# A minibinder against a bacterial PilT-like protein

Target, a bacterial PilT-like protein: MISVDTNVIIRLLTGDEQEQFQRAKSLFANENILIATTVILECEWVLRYAYHFSPDEIVNGFQALFGLSNVKLQEASGIYTAIHWHKQGMDFADAIHLATSQGSESFATFDKKFIKSALEITDLLVNEP

Starting binder: QELTNDELAFILVDLQYIYNRYRGQMDEEERAAFREAIEIFRELISEKFEELMAEEEDDDDNQ

Predicted complex (target, then binder):
């Protein structure tokens, strides 16, 4: 099992460097891959801000890679839930934070937009302290 | 046989790579054909992923 960093995923999804694209593709085709939650969060930020991907393009890229039979996610159930909430309008980082902390009684934040999104999209308690 | 999710994913990343690298050498008809193919594969990937989510939810709810 091999863990990958953000840049390996970015090269595969953008193809902006030919040699690294081919090597990243070969790695994902031939190895068992583990992707950490923090790497997924960083990938979304990089694709959005550095590469100007739309939310739909980012989600689609994640669906392609995370659906591979040889790819495991550190927190797969939480990530799948977070993608689902993000598609409904929740900010991706907020969705990840909430989905990976569902074992808690509630989630505390000062972000009123996050509180509103969680109320509209989920049945989880997200409150301003 | 239908394409597997793995086959769909690798076709998609290859199409995106080829398009992004070579679109400047394509005419508009070729660019439009590539964009259409990419979108078809994106839709197929989205459908396959939703199937994975449905299986994950069913496993959790079957307690």
């Amino acid at each position: 099992m091999i863990s990958v960093d953000t840049n390996v995923i970015i090269r595969l999804l953008t193809g902006d460097e030919q040699e690294q694209f081919q090597r990243a593709k070969s790695l994902f085709a031939n190895e068992n891959i583990l992707i950490a939650t923090t790497v997924i969060l960083e990938c979304e930020w990089v694709l959005r801000y550095a590469y100007h991907f739309s939310p739909d393009e980012i989600v689609n890229g994640f669906q392609a890679l995370f659906g591979l039979s040889n790819v495991k996610l550190q927190e797969a159930s939480g990530i799948y839930t977070a993608i689902h909430w993000h598609k409904q309008g929740m900010d991706f980082a907020d969705a990840i934070h909430l989905a990976t902390s569902q074992g808690s009684e509630s989630f505390a934040t000062f972000d009123k937009k996050f509180i509103k999104s969680a109320l509209e999209i989920t049945d989880l308690l997200v409150n301003e302290p | 046989q239908e394409l597997t999710n793995d086959e769909l994913a690798f076709i998609l990343v290859d199409l995106q790579y080829i398009y992004n690298r070579y679109r400047g050498q394509m005419d508009e008809e070729e660019r439009a054909a590539f964009r259409e193919a990419i979108e078809i594969f994106r839709e197929l990937i989205s459908e396959k992923f939703e199937e994975l989510m449905a299986e994950e939810e069913d496993d959790d709810d079957n307690q």

All structures and binding effects here are model predictions, and experiments might show something different.

## The first helix and the target's Phe21 and Leu68

In round 1, the p.Asp6Arg, p.Ala9Phe, p.Tyr17His form was predicted to grip the target far less tightly than its parent, the best design so far, here the starting binder. Asp6 had hydrogen-bonded to the target's Ser69 at both side chain and backbone, whereas arginine turned to the target's Ala29. Phe9 and His17 both added contacts, yet the binder's Phe10 slipped off the target's Leu68. The swaps were dropped.

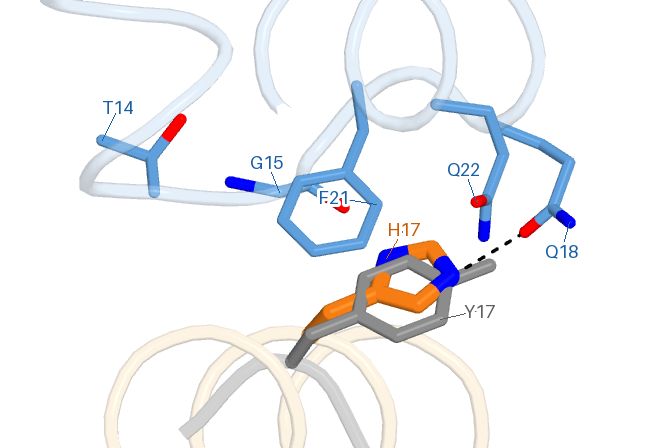
The p.Tyr17His swap near the target's Gly15, Gln18 and Phe21, with the old side chain gray, the new one orange and target residues blue. Throughout, dashed lines are the polar contacts of just the one model drawn; only those that persist from model to model count as bonds in the text.

When p.Asp6Tyr, p.Tyr17Met, p.Glu50Asp and p.Glu56Thr went into the binder in round 2, predicted affinity fell sharply, and none was kept. Met17 and Asp50 preserved their predecessors' contacts, and Thr56 stayed peripheral. Tyr6 reached the target's Asn70 but lost the bond to Ser69's backbone, while the binder's Ala9 and Phe10 left the target's Leu68. The larger ring may have disturbed that hydrophobic patch.

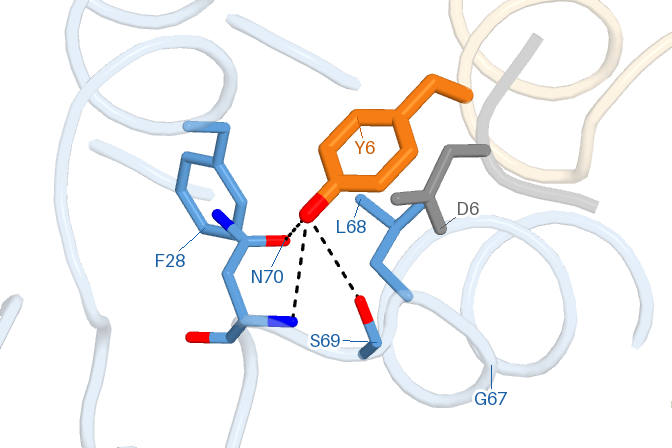
The p.Asp6Tyr swap beside the target's Leu68, Ser69 and Asn70.

As for round 3's p.Phe10Leu, p.Asp14Lys, p.Tyr17Phe and p.Glu50Asp, the modelled binding was much looser. With no reliable pose to read, the parent, which stayed, offered the only clues. Its Phe10 lay against the target's Lys25, Phe28, Ala29 and Leu68, a wide surface for leucine to cover. Its Asp14 formed a salt bridge with that same Lys25, so lysine would probably be repelled.

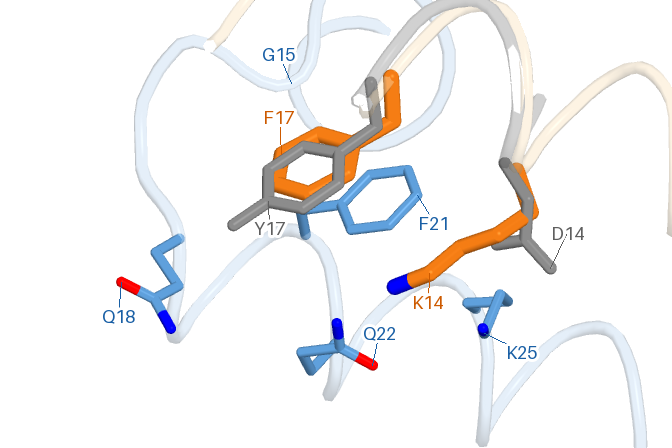
The p.Tyr17Phe and p.Asp14Lys swaps, laid onto the parent's pose near the target's Gln18, Phe21 and Lys25.

The round 4 variant, p.Ala9Tyr, p.Gln16Leu and p.Asn20His, was judged far worse in predicted binding and set aside. Ala9 had nestled against the target's Ala64 and Leu68. Tyrosine also reached the target's Leu12 and Leu65, while the binder's Leu16 and His20 found the target's Phe21 and Thr14, respectively. However, the whole binder shifted, losing hydrogen bonds to the target's Gly67 and Asn60. The ring may have acted as a wedge.

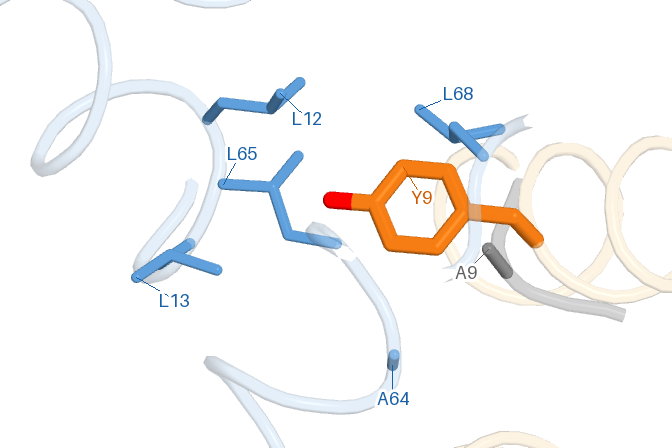
The p.Ala9Tyr swap among the target's Leu12, Ala64, Leu65 and Leu68.

When p.Ala9Trp, p.Gln16Asn and p.Leu52Val were introduced in round 5, predicted binding declined steeply and the parent stood. The variant had no dependable pose. The binder's Gln16 and Leu52 had only grazed the target, so suspicion fell on tryptophan, a third aromatic in the space that alanine had occupied.

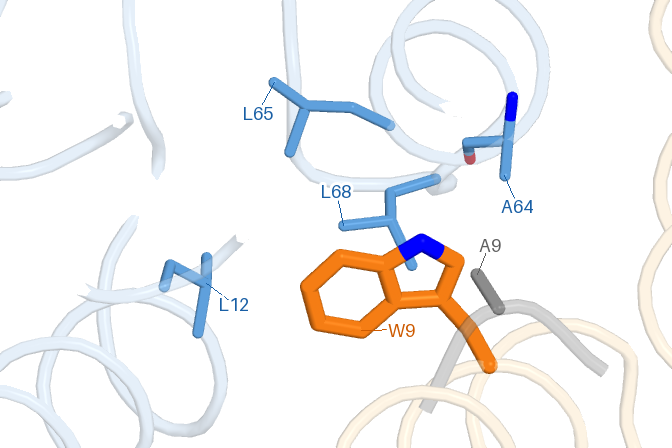
The p.Ala9Trp swap near the target's Leu12, Ala64, Leu65 and Leu68.

## The second helix and the target's Gln63 and Tyr80

Round 6's p.Asn20His, p.Ile45Thr, p.Phe49Asn form was predicted to hold the target much more weakly and was discarded. Its position on the target was uncertain. In the parent, Ile45 had rested on the target's Gln63 and Ala64, and Phe49 on the target's Gln63, Tyr80 and Ile83. Smaller, polar replacements would probably bury less of this surface.

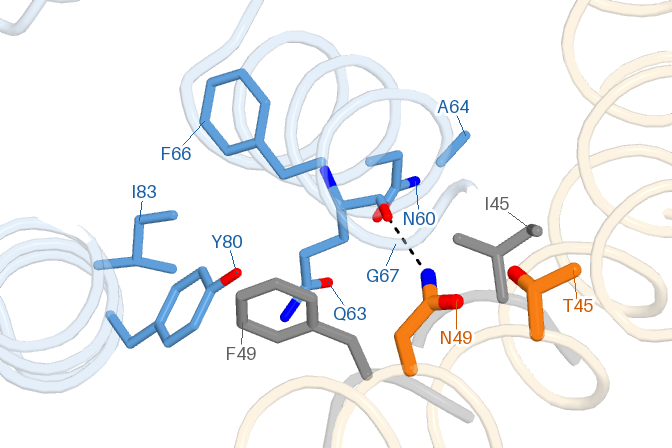
The p.Phe49Asn and p.Ile45Thr swaps near the target's Gln63, Ala64, Tyr80 and Ile83.

Putting p.Asp6Ser, p.Leu12His and p.Phe49Val into the binder in round 7 lowered predicted affinity greatly, so the parent remained. Again no trustworthy pose emerged. Valine is hydrophobic but probably too short to replace the binder's Phe49 ring, and serine lacks Asp6's charged hydrogen-bond acceptor. The binder's Leu12 had made only faint contact, but the three effects could not be separated.

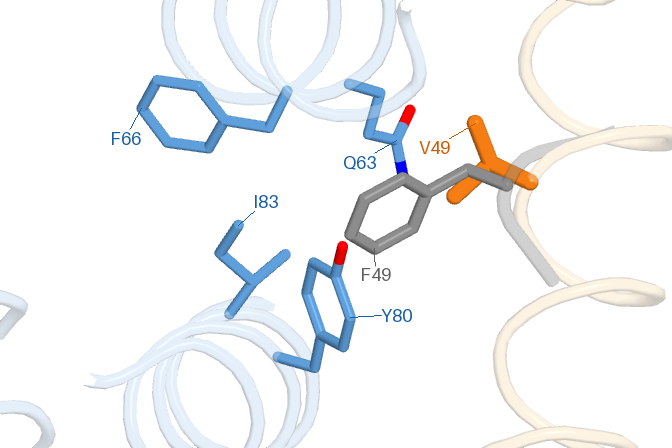
The p.Phe49Val swap, laid onto the parent's pose by the target's Gln63, Phe66, Tyr80 and Ile83.

With p.Arg21Met, p.Arg42Glu and p.Met53Tyr, the round 8 binder was expected to bind about as well as the parent, which was retained. Met21 still touched the target's Gln18 but lost arginine's hydrogen bond, and Glu42 bonded to the target's Asn60 despite the reversed charge. Tyr53 extended methionine's contact with the target's Tyr80 to Thr81 and His84. These positions seemed tolerant, though gains and losses may have cancelled.

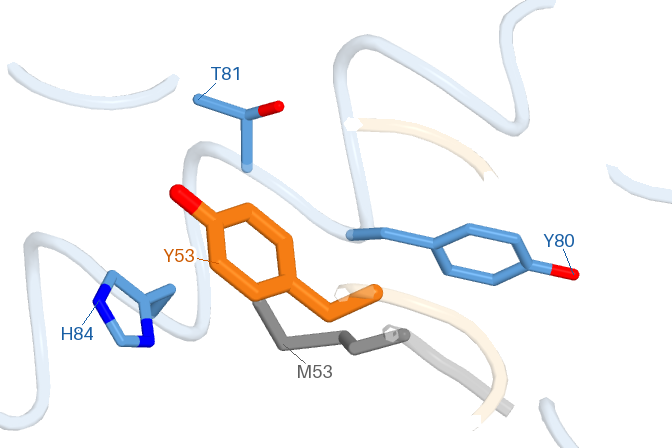
The p.Met53Tyr swap beside the target's Tyr80, Thr81 and His84.

## Both helices and the edges of the interface

In round 9, the variant carrying p.Ala9Pro, p.Gln16Gly and p.Glu56Ile was rated far below the parent in predicted binding and went no further. Pro9 kept alanine's contacts and Ile56 settled on the target's Tyr80, while the binder's Asn5 lost its bond to the target's Gly67. Those small changes hardly explained the drop. Proline and glycine both tend to destabilize helices, so the binder's first helix may have suffered.

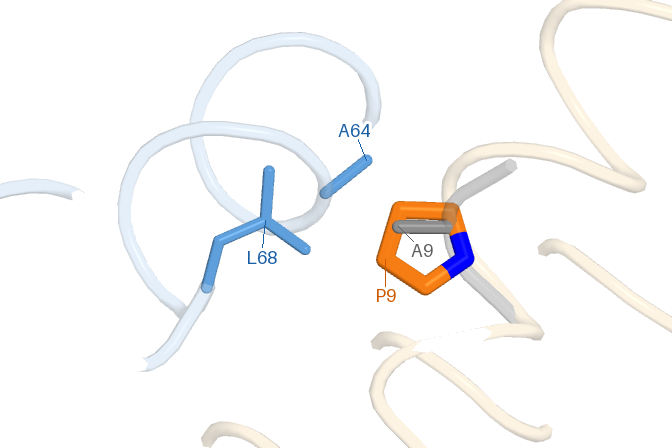
The p.Ala9Pro swap next to the target's Ala64 and Leu68.

Once p.Asn5Met, p.Arg21Gln, p.Glu56Arg and p.Glu57Phe entered the parent in round 10, predicted binding improved, and all four were carried forward. Met5 traded a hydrogen bond to the target's Gly67 backbone for packing against it, which suits a residue with no side chain to shield it. The binder's Gln21 bonded to the target's Gly15 backbone instead of Gln18. Where glutamate had only brushed the target's Tyr80, Arg56 both lay against it and hydrogen-bonded to it, with Phe57 lightly touching. Better coverage of that ring may have helped, though no swap was tested alone.

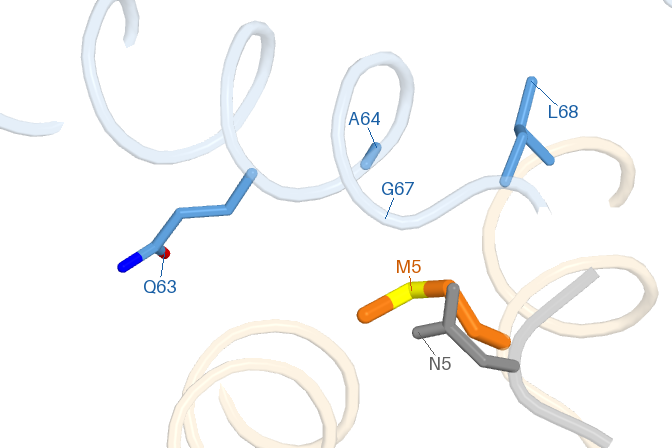
The p.Asn5Met swap near the target's Gly67 and Leu68.

The p.Leu12Ala, p.Tyr17Asn, p.Ile45Leu form in round 11 was predicted to grip less tightly than this new parent and was not kept. Leu45 preserved isoleucine's contacts, and Ala12 gave up only marginal ones. Tyr17 had spread across the target's Gly15, Gln18 and Phe21, whereas asparagine bonded to Gln18 and packed only on Phe21. The binder's Gln16 and Gln21 also lost bonds to the target's backbone, so this edge may have been less well seated.

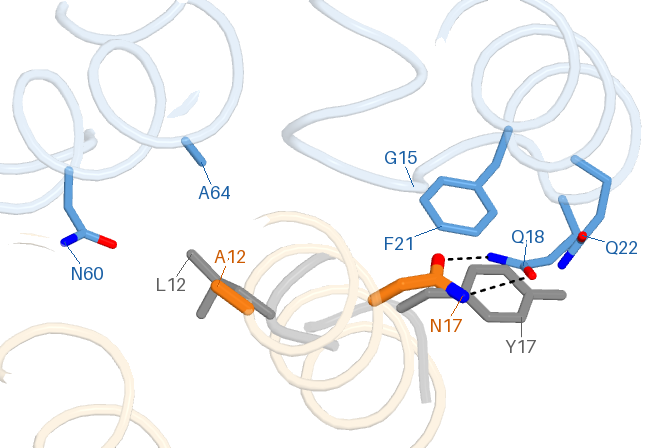
The p.Tyr17Asn and p.Leu12Ala swaps near the target's Gln18, Phe21, Asn60 and Ala64.

When round 12 put p.Asp6Arg, p.Phe10Ile, p.Val13Met and p.Ile45Leu into the binder, computed affinity plunged and the parent was unchanged. No pose could be assigned with confidence. The swaps removed both Asp6's grip on the target's Ser69 and the Phe10 ring, while lengthening the side chain facing the target's Leu12 and Phe21. Any of these could have contributed.

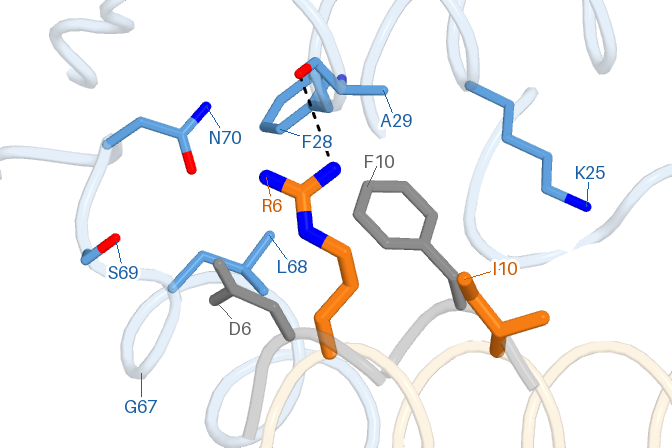
The p.Asp6Arg and p.Phe10Ile swaps near the target's Phe28, Ala29, Leu68 and Ser69.

In the case of round 13's p.Asn20Leu, p.Gln21Leu, p.Arg42Gln and p.Glu50Ser, predicted binding was looser, and the swaps were dropped. The leucines could not replace the hydrogen bonds that Asn20 and Gln21 had made to the backbone of the target's Thr14 and Gly15. Gln42 still bonded to the target's Asn60 but lost the salt bridge to the target's Glu57, and Ser50 lost the one to the target's Lys87. Several polar losses probably added up.

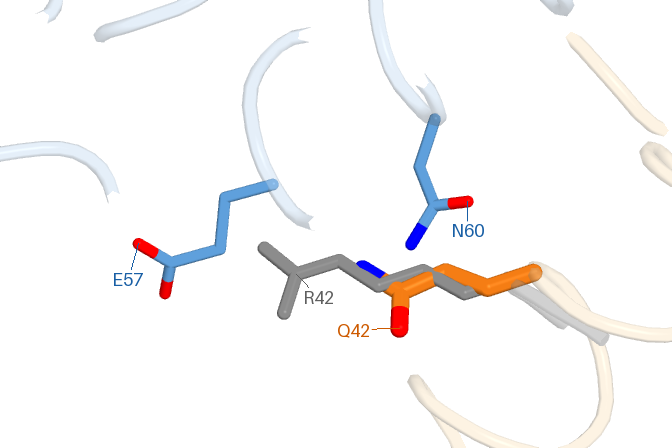
The p.Arg42Gln swap by the target's Glu57 and Asn60.

Round 14's variant, p.Asp6Val, p.Ile45Tyr and p.Met53Phe, was assessed as far worse in modelled binding, leaving the parent in place. It yielded no convincing pose. Valine has no side-chain group to hydrogen-bond with the target's Ser69, and Tyr45 may have crowded the target's Gln63 and Ala64. Phe53 was a weaker suspect, since a ring there had been tolerated in round 8.

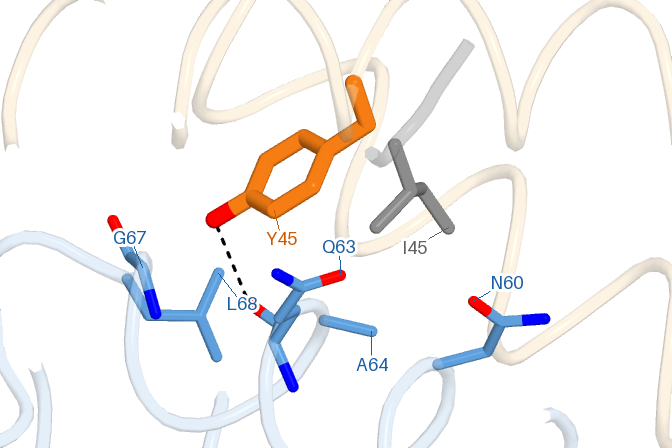
The p.Ile45Tyr swap near the target's Asn60, Gln63 and Ala64.

When p.Val13Ile, p.Glu39Ala and p.Met53Gly were introduced in round 15, predicted binding improved, and this variant became the parent. Ile13 met the target's Leu12 and Phe21 as valine had, with one more carbon to bury. Position 39 made no lasting contact in either form. Gly53 nearly lost touch with the target's Tyr80, but the binder's Ser46, Phe49 and Leu52 gained contacts with the target's Lys87, Ile83 and Gly67, respectively. Arg42's salt bridge and the bonds from the binder's Gln16 and Asn20 disappeared. The second helix may have settled more snugly, but no single swap could be credited.

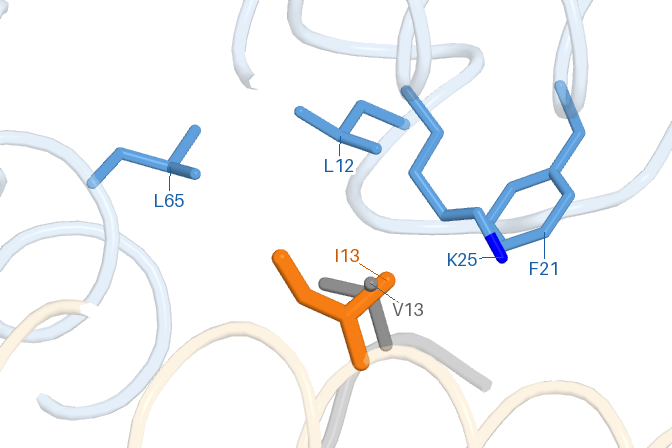
The p.Val13Ile swap among the target's Leu12, Phe21, Lys25 and Leu65.

In round 16, the p.Asp6Gln, p.Ile13Ser, p.Phe57Asn form was predicted to grip far less tightly and was set aside. Gln6 lost both bonds to the target's Ser69, Ser13 no longer reached the target's Leu12, and the binder's Ala9 and Phe10 left the target's Leu68. The parent's Phe57 had by now come to lie on the target's Ala76, Ser77 and Tyr80, none of which asparagine held. Both helices appeared to lose packing.

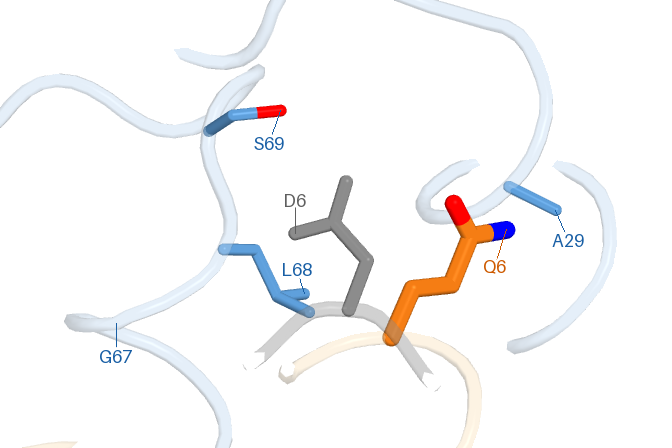
The p.Asp6Gln swap beside the target's Leu68 and Ser69.

## The whole interface

The best design came from round 15 and was predicted to bind far better than the starting binder, with a confidently modelled interface. It carried p.Asn5Met, p.Val13Ile, p.Arg21Gln, p.Glu39Ala, p.Met53Gly, p.Glu56Arg and p.Glu57Phe.

Final binder: QELTMDELAFILIDLQYIYNQYRGQMDEEERAAFREAIAIFRELISEKFEELGAERFDDDDNQ

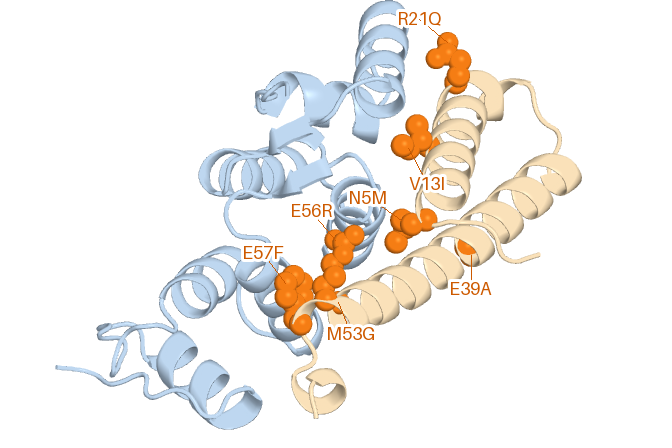
The final complex, with the target pale blue, the binder pale orange and side chains that differ from the start as orange spheres.

Since swaps always came in groups, each preference is an inference. On the binder's first helix, the predictions favored aspartate at 6 for the target's Ser69, a small alanine at 9 against Ala64 and Leu68, and phenylalanine at 10 across Phe28, Ala29 and Leu68. They also favored a branched hydrophobic residue at 13 for the target's Leu12 and Phe21, an acid at 14 for Lys25, and tyrosine at 17 over Gly15, Gln18 and Phe21.

On the second helix, they favored isoleucine at 45 for the target's Gln63 and Ala64, phenylalanine at 49 among Phe66, Tyr80 and Ile83, and glutamate at 50 for Lys87. Arginine at 56 and phenylalanine at 57 suited the target's Tyr80, while binder positions 21, 42 and 53 allowed more variety.

The predictions argued against replacing the binder's Asp6, putting rings or proline at 9, shrinking Phe10 or Phe49, reversing the charge at 14, and stripping several polar contacts at once. Added contacts did not rescue variants that disturbed this core.